The nanobody covered a surface of helices and loops on Arabidopsis thaliana glycosyltransferase family protein 64 C3. Its CDR2 and adjoining framework lay along an arginine-rich helix, while CDR3 reached a neighbouring region of mixed acidic and basic side chains. All structures and binding effects described here are model predictions, and experiments might show otherwise.

Target sequence: DPDPCDATNQREFQKLRSDQITVLINGYSEYRIPLLQTIVASYSSSSIVSSILVLWGNPSTPDQLLDQLYQNLTQYSPGSASISLIQQSSSSLNARFLPRSSVDTRAVLICDDDVEIDQRSLEFAFSVWKSNPDRLVGTFVRSHGFDLQGKEWIYTVHPDKYSIVLTKFMMMKQDYLFEYSCKGGVEMEEMRMIVDQMRNCEDILMNFVAADRLRAGPIMVGAERVRDWGDARNEEVEERVRDVGLSSRRVEHRKRRGNCIREFHRVMGKMPLMYSYGKVVNSVGEQGLCRKAGKLVFCDRD

Starting nanobody: QVQLQESGGGLVQPGGSLRLSCAASGFTFSDYWMSWVRQAPGEGREWVSDISGSGGYTYYADSVKGRFTIARDNVKNTLYLLMDSLKSDDTAVYYCARELYYDSYGEGYFDYWGQGTQVTVSS

The predicted pose of the binder on its target:
Amino acid sequence: DPDPCDATNQREFQKLRSDQITVLINGYSEYRIPLLQTIVASYSSSSIVSSILVLWGNPSTPDQLLDQLYQNLTQYSPGSASISLIQQSSSSLNARFLPRSSVDTRAVLICDDDVEIDQRSLEFAFSVWKSNPDRLVGTFVRSHGFDLQGKEWIYTVHPDKYSIVLTKFMMMKQDYLFEYSCKGGVEMEEMRMIVDQMRNCEDILMNFVAADRLRAGPIMVGAERVRDWGDARNEEVEERVRDVGLSSRRVEHRKRRGNCIREFHRVMGKMPLMYSYGKVVNSVGEQGLCRKAGKLVFCDRD
Amino acid sequence: QVQLQESGGGLVQPGGSLRLSCAASGFTFSDYWMSWVRQAPGEGREWVSDISGSGGYTYYADSVKGRFTIARDNVKNTLYLLMDSLKSDDTAVYYCARELYYDSYGEGYFDYWGQGTQVTVSS
Repeated sequence: DPDPCDATNQREFQKLRSDQITVLINGYSEYRIPLLQTIVASYSSSSIVSSILVLWGNPSTPDQLLDQLYQNLTQYSPGSASISLIQQSSSSLNARFLPRSSVDTRAVLICDDDVEIDQRSLEFAFSVWKSNPDRLVGTFVRSHGFDLQGKEWIYTVHPDKYSIVLTKFMMMKQDYLFEYSCKGGVEMEEMRMIVDQMRNCEDILMNFVAADRLRAGPIMVGAERVRDWGDARNEEVEERVRDVGLSSRRVEHRKRRGNCIREFHRVMGKMPLMYSYGKVVNSVGEQGLCRKAGKLVFCDRD
Repeated sequence: QVQLQESGGGLVQPGGSLRLSCAASGFTFSDYWMSWVRQAPGEGREWVSDISGSGGYTYYADSVKGRFTIARDNVKNTLYLLMDSLKSDDTAVYYCARELYYDSYGEGYFDYWGQGTQVTVSS
């Protein structure tokens, strides 16, 4: 599209489809194409998925390879979802959040090319989102925190609260694409430049945008099955990644993302991230464990 | 087409200094984070340091922090590692590597590597 931020391309929320979602999934590495094809096939089988846009971020990929990828995506995906392959003009991570005229649903699912959530959990996440359409809803969460020793904001994990949903699986209102990409003036321009400089942190910036607009934290939802090939701690991760001293890289990654939080705070002059507590799960009949007749069983059941 | 060539290694006494260089070609150098990674004999590879495309952000492994400085010259397409206060533990082959992708868990890929340059610290 010529100008994704043209106001005439911004559809009225009430006229967008309410019964389905659009999946926006990044791809970059030719190495991950087989995995990407598997993930697209899985999501396309869900009746709540209207369309899947594969956003190809490597502008150097030969056209012939992209043609083959598109054919494979459509041939081997069993559902009725429409599938598009969009070659982006740059490798900027900000581009994953560009508004697109082909998105005709109220909700979008932002996801990566190396994580998959099962169909029942996808549908449950959508149900939670429909009850909370202004909130970011996702399955992978992290936190900001304040390090008293260093007197600085950090990126971390708390055991009992969170403030950041990761783009591994992030469901949100379509409007946030415009908020991120097209609004906020010079402050947002500077923050998007920080994302480009770090080659990281677009997910954290989206969380800043949502928290600032809504004055509320995100919602974590449980998933029944998760397949995560991007986490080096999992058995599926390629040997050469493990060979590079991964613990040092993990520390560097946490520091780099903490630096993003500090830079976004500096540019905005405030910390809009807010904590949320608790995980929403798809379970009604299970309410803790009670001891009955010497056995541990779910309370409120026979 | 992407080429990375290290130089500047050698034999040095403990407490000495060396400057490693990595000449890059075949890509837009300033677009990529670059790393130094080292491998001691019989050991796995150890990430040492990285630097952003513009040079504005740098990070170091704890084992070298305060002694090593990473820098880049985007006009000359060259990455540097200035090593001071060298110890016998710093003996390794040092590689220049280009970061391909950086995911949310910090397990980035290095898609291109140089051939390495030997640094030996011995008394």

Residues are numbered sequentially along each chain, without an antibody scheme, and all mutations are in the binder. Initially, binder D50 and E99 formed salt bridges with target R249 and R256, and binder W33 rested against target M198, R199 and R256. Each variant was compared with its parent, the best design up to that point.

The first variant combined S104T and Y105S in CDR3. S104 had touched target L166 and made a backbone hydrogen bond to H253, while Y105 lay against target R142, K168 and D231. Predicted binding was unchanged. Both new residues made only glancing contacts, suggesting that the tyrosine ring contributed little on balance.

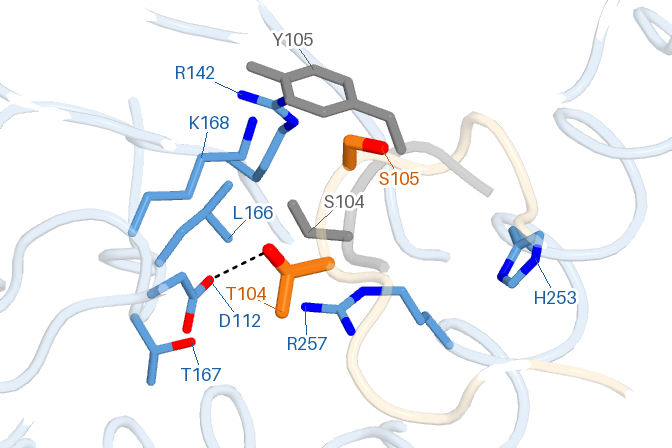
S104T and Y105S near target L166 and K168, with old side chains gray, new ones orange and target residues blue. These views use one predicted model apiece and draw its polar contacts as dashes; the text counts only contacts that most of the models share.

S104D with Y105S replaced the same residues beside target L166 and K168, this time adding a negative charge. The variant ranked about level with the parent. D104 formed a salt bridge with target R142 and S105 hydrogen-bonded to target K168, but contacts lost elsewhere may have offset these gains.

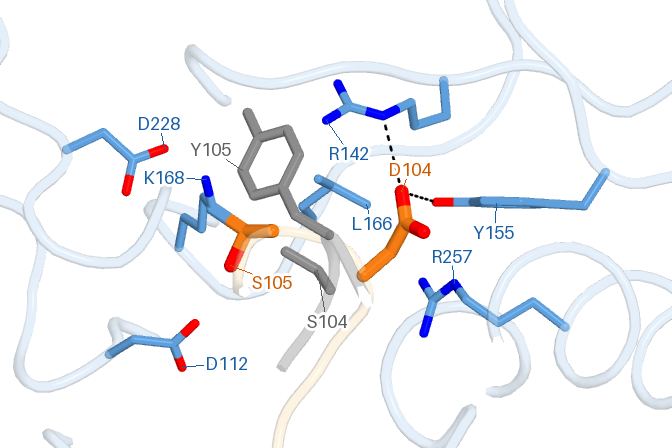
S104D and Y105S with target R142, Y155 and K168.

Y105K and Y109W exchanged two CDR3 tyrosines, the first beside target K168 and the second against target R32 and V241. The modelled interface neither improved nor deteriorated. In a shifted pose, K105 paired with target D112 and D114, and W109 lay against target W229 and V241. Repulsion between K105 and target R32 may have cancelled some of the benefit.

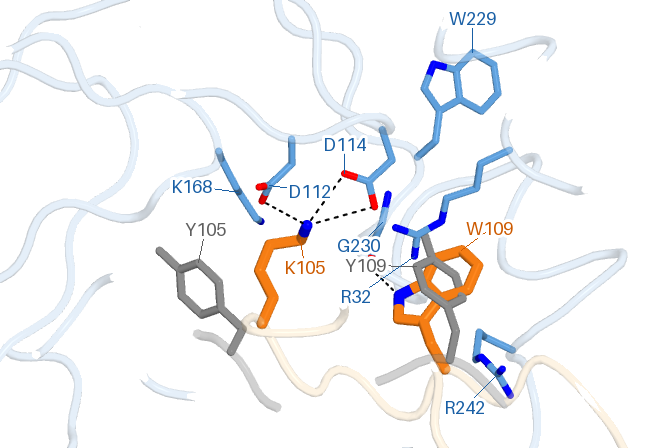
Y105K and Y109W near target D112, D114 and W229, with the old binder superimposed on the new pose.

Y105S, removing the ring beside target R142 and K168, was next paired with Y112S, at a CDR3 position without steady target contact. Predicted binding stayed about the same. S105 hydrogen-bonded to target K168 and D231, perhaps compensating for the lost packing, and S112 remained outside the interface.

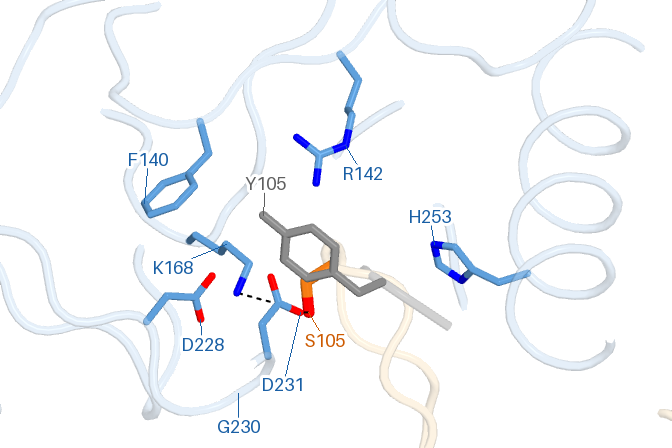
Y105S with target R142, K168 and D231.

Another variant joined Y105S to Y101L, replacing a CDR3 tyrosine that had leaned on target R32. It ranked better and became the parent. The pose shifted, placing L101 against target Y28, S91 and R199 and binder Y102 against target Y28 and L93, while S105 made little contact. The new packing was a plausible cause, although the leucine was not tested alone.

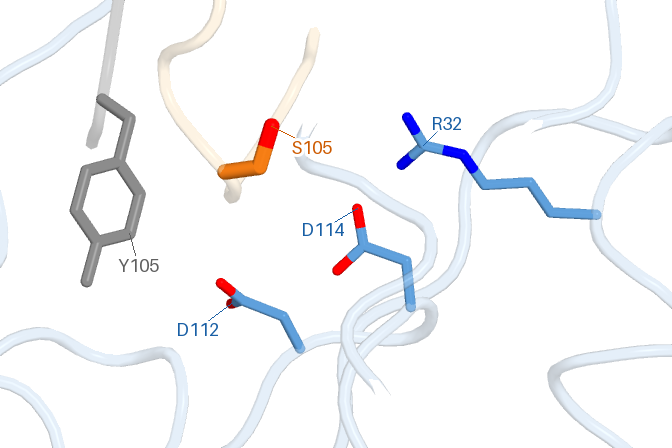
Y105S near target R32, D112 and D114, with the old binder superimposed on the new pose.

L101Y restored the tyrosine where leucine had met target Y28, S91 and R199, and S104E replaced a serine now hydrogen-bonded to target D112. Predicted binding was reduced. The binder moved, and Y101 hydrogen-bonded to target R32. E104 sat close to target D112, E202 and D203, where charge repulsion probably contributed to the loss.

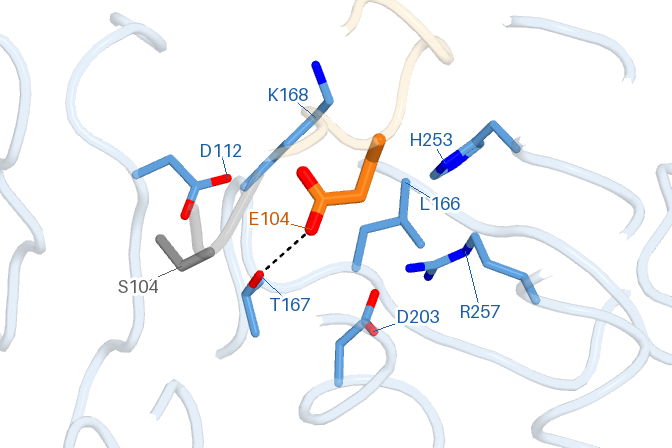
S104E near target D112, T167 and D203, with the old binder superimposed on the new pose.

F110L alone shortened a CDR3 side chain that rested on target R249. This mutation was predicted to impair binding. L110 still touched the arginine, but the pose shifted and binder L101 left target Y28. A flat aromatic ring may support the arginine, and hence the pose, better than a branched side chain.

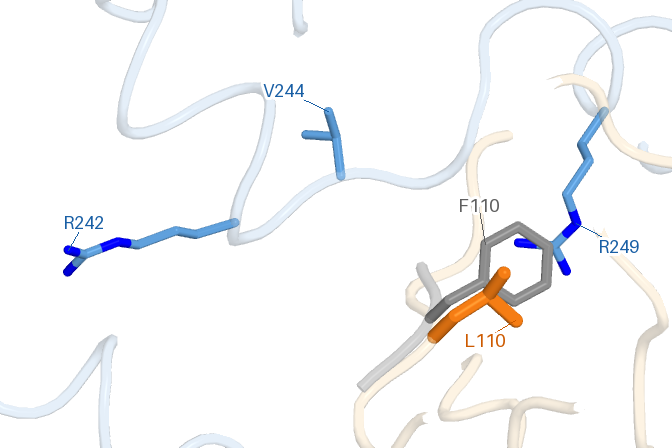
F110L with target R242, V244 and R249.

L101Y and D103G replaced the leucine beside target Y28 and a CDR3 aspartate salt-bridged to target R32. The ranking was essentially unchanged. Y101 only grazed target R199, and G103 scarcely reached target N200 and R257. The contacts did not explain why these losses were tolerated.

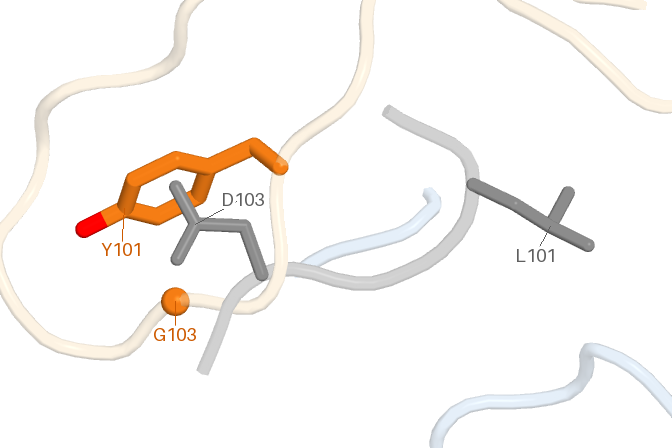
L101Y and D103G, with the old binder superimposed on the new pose and no target residue near enough to draw.

L101Y was then combined with G106S, at a CDR3 glycine that only brushed target H253. Predicted binding matched that of the parent. In an altered pose, Y101 kept the contact with target R199 and S106 hydrogen-bonded to target H253. That bond involved backbone, so the serine side chain may have added little.

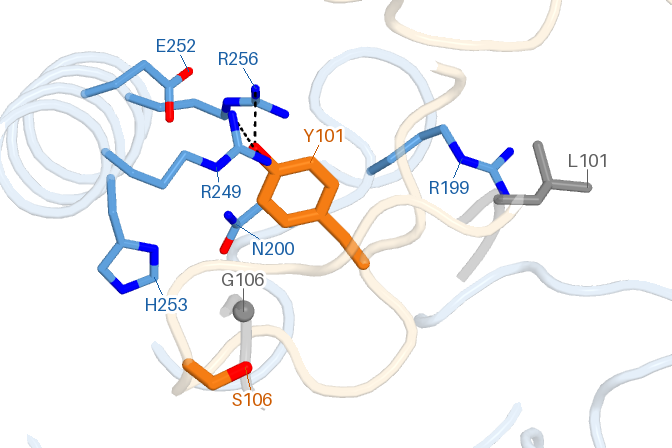
L101Y and G106S near target R199 and H253, with the old binder superimposed on the new pose.

Pairing L101Y with D103E lengthened the acidic side chain that engaged target R32. The modelled interface deteriorated. E103 kept the salt bridge but approached target D113 and D114, and binder Y102 moved off target Y28 and L93 as the pose changed. Either repulsion or the rearranged packing could have been responsible.

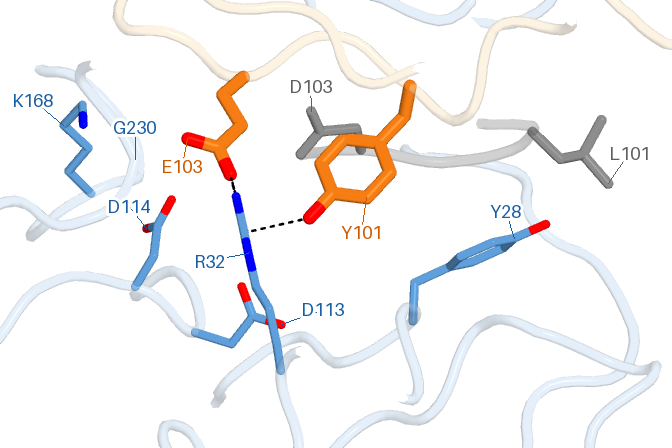
L101Y and D103E near target Y28, R32, D113 and D114, with the old binder superimposed on the new pose.

S104G removed the hydroxyl bonded to target D112, and G106K placed a long, positive side chain at the glycine near target H253. Predicted binding improved, and both mutations were carried forward. K106 formed a salt bridge with target E202 and a hydrogen bond to T167, despite nearby target R96 and R257. The lysine probably suited this acidic spot, while G104, with only light contacts, may have made room for it.

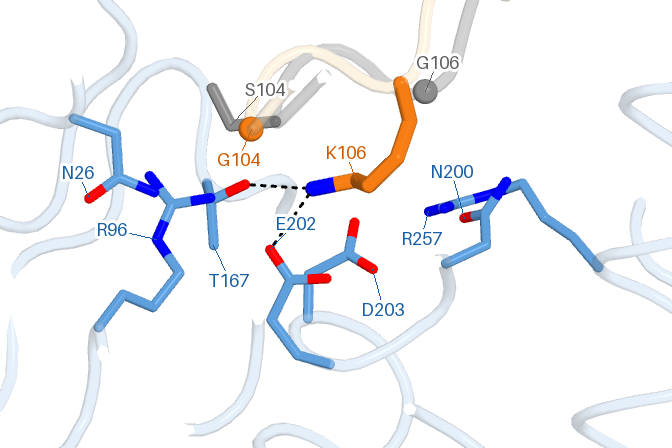
S104G and G106K with target T167, N200 and E202.

L101Y, G104S and K106D together replaced the leucine against target Y28, the loosely contacting glycine and the lysine paired with target E202. This variant ranked worse. Y101 kept most of the leucine's contacts and S104 regained its bond to target D112, but D106 paired with target R142 instead. That bridge may have been a poor substitute for the lysine's interactions.

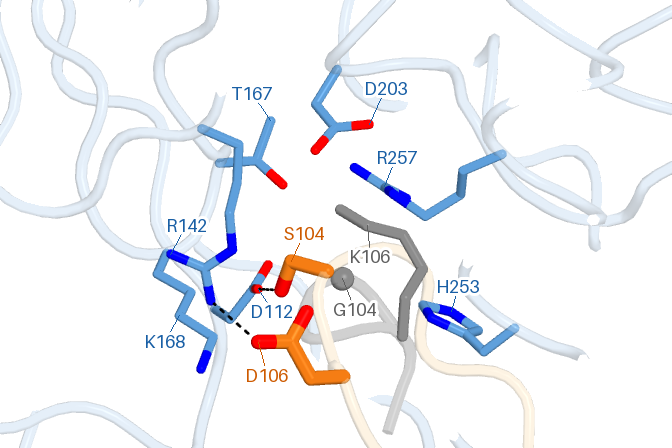
G104S and K106D near target D112 and R142, with the old binder superimposed on the new pose.

L101E, G104S and K106G altered the same positions, putting a charge at the contact with target Y28 and R199 and removing the partner of target E202. Predicted binding was sharply reduced. E101 retained only target Y28, S104 bonded to target D112, and G106 hardly touched the target. Losing nonpolar packing and the lysine together might account for the size of the drop.

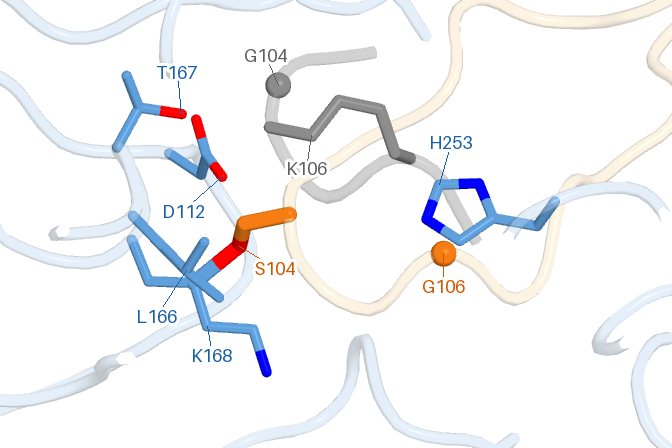
G104S and K106G near target D112, K168 and H253, with the old binder superimposed on the new pose.

D103G on its own removed the aspartate that bridged to target R32 and lay near target D113. The variant ranked worse than the parent. G103 made only faint contacts, and binder Y102 lost a hydrogen bond to target N26. Because the mutation had been tolerated alongside L101Y in the earlier parent, the aspartate's value apparently depended on the surrounding loop.

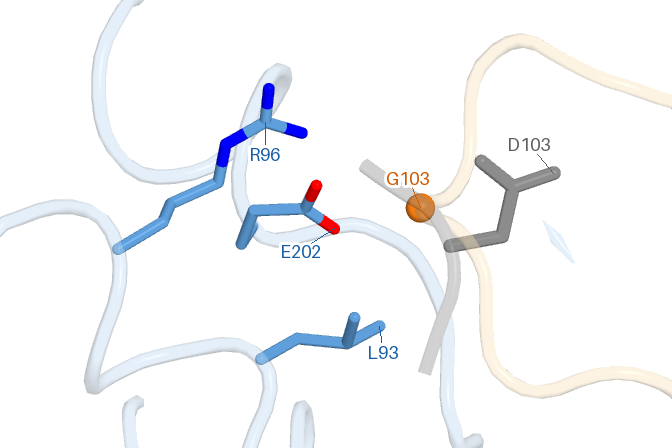
D103G near target L93, R96 and E202, with the old binder superimposed on the new pose.

Y59F in CDR2 was combined with S105D and Y109W. Y59 had hydrogen-bonded to target N259, S105 had made little contact, and Y109 had touched target R32 and the D243 to G245 loop. The modelled interface improved slightly, and the mutations were kept. In a shifted pose, F59 lay against target M198, K255, R256 and N259, W109 covered target V244, S248, R249 and E252, and D105 only skimmed target R249. Aromatic packing along the helix may have helped, but no single mutation could be credited.

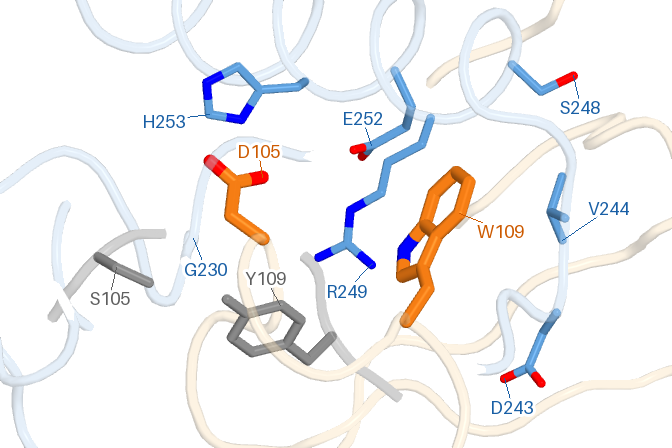
S105D and Y109W with target V244, S248, R249 and E252.

This variant was the best overall. Carrying Y59F, Y101L, S104G, Y105D, G106K and Y109W, it ranked far better than the starting nanobody, and its interface was predicted with confidence.

Final nanobody: QVQLQESGGGLVQPGGSLRLSCAASGFTFSDYWMSWVRQAPGEGREWVSDISGSGGYTFYADSVKGRFTIARDNVKNTLYLLMDSLKSDDTAVYYCARELLYDGDKEGWFDYWGQGTQVTVSS

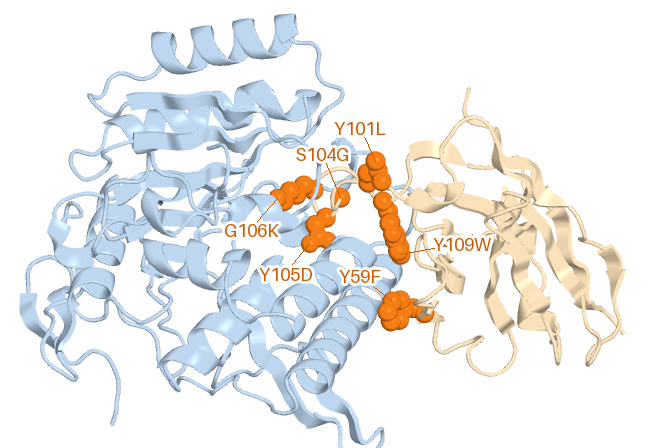
The final complex, with the target pale blue, the binder pale orange and side chains that differ from the start as orange spheres.

Overall, the predictions favored aromatic and acidic side chains along the target's basic helix. Binder W33, F59 and W109 supplied packing, binder D50 and E99 paired with target R256, and binder D62 paired with target K255, although W33 and these acids were never varied. In CDR3, the preferred combination had leucine at 101 against target R199, tyrosine at 102 against target Y28 and L93, and glycine at 104 with lysine at 106. That lysine found acidic partners in both poses, first target E202 and then D112 and D114. Binder position 105 accepted varied side chains, whereas phenylalanine did better than leucine at 110, and aspartate better than glycine at 103 in the loop containing K106. The changes to avoid, though seen only in combinations, were glutamate at 103 or 104 near the target's acidic residues, glutamate at 101, and loss of the lysine at 106.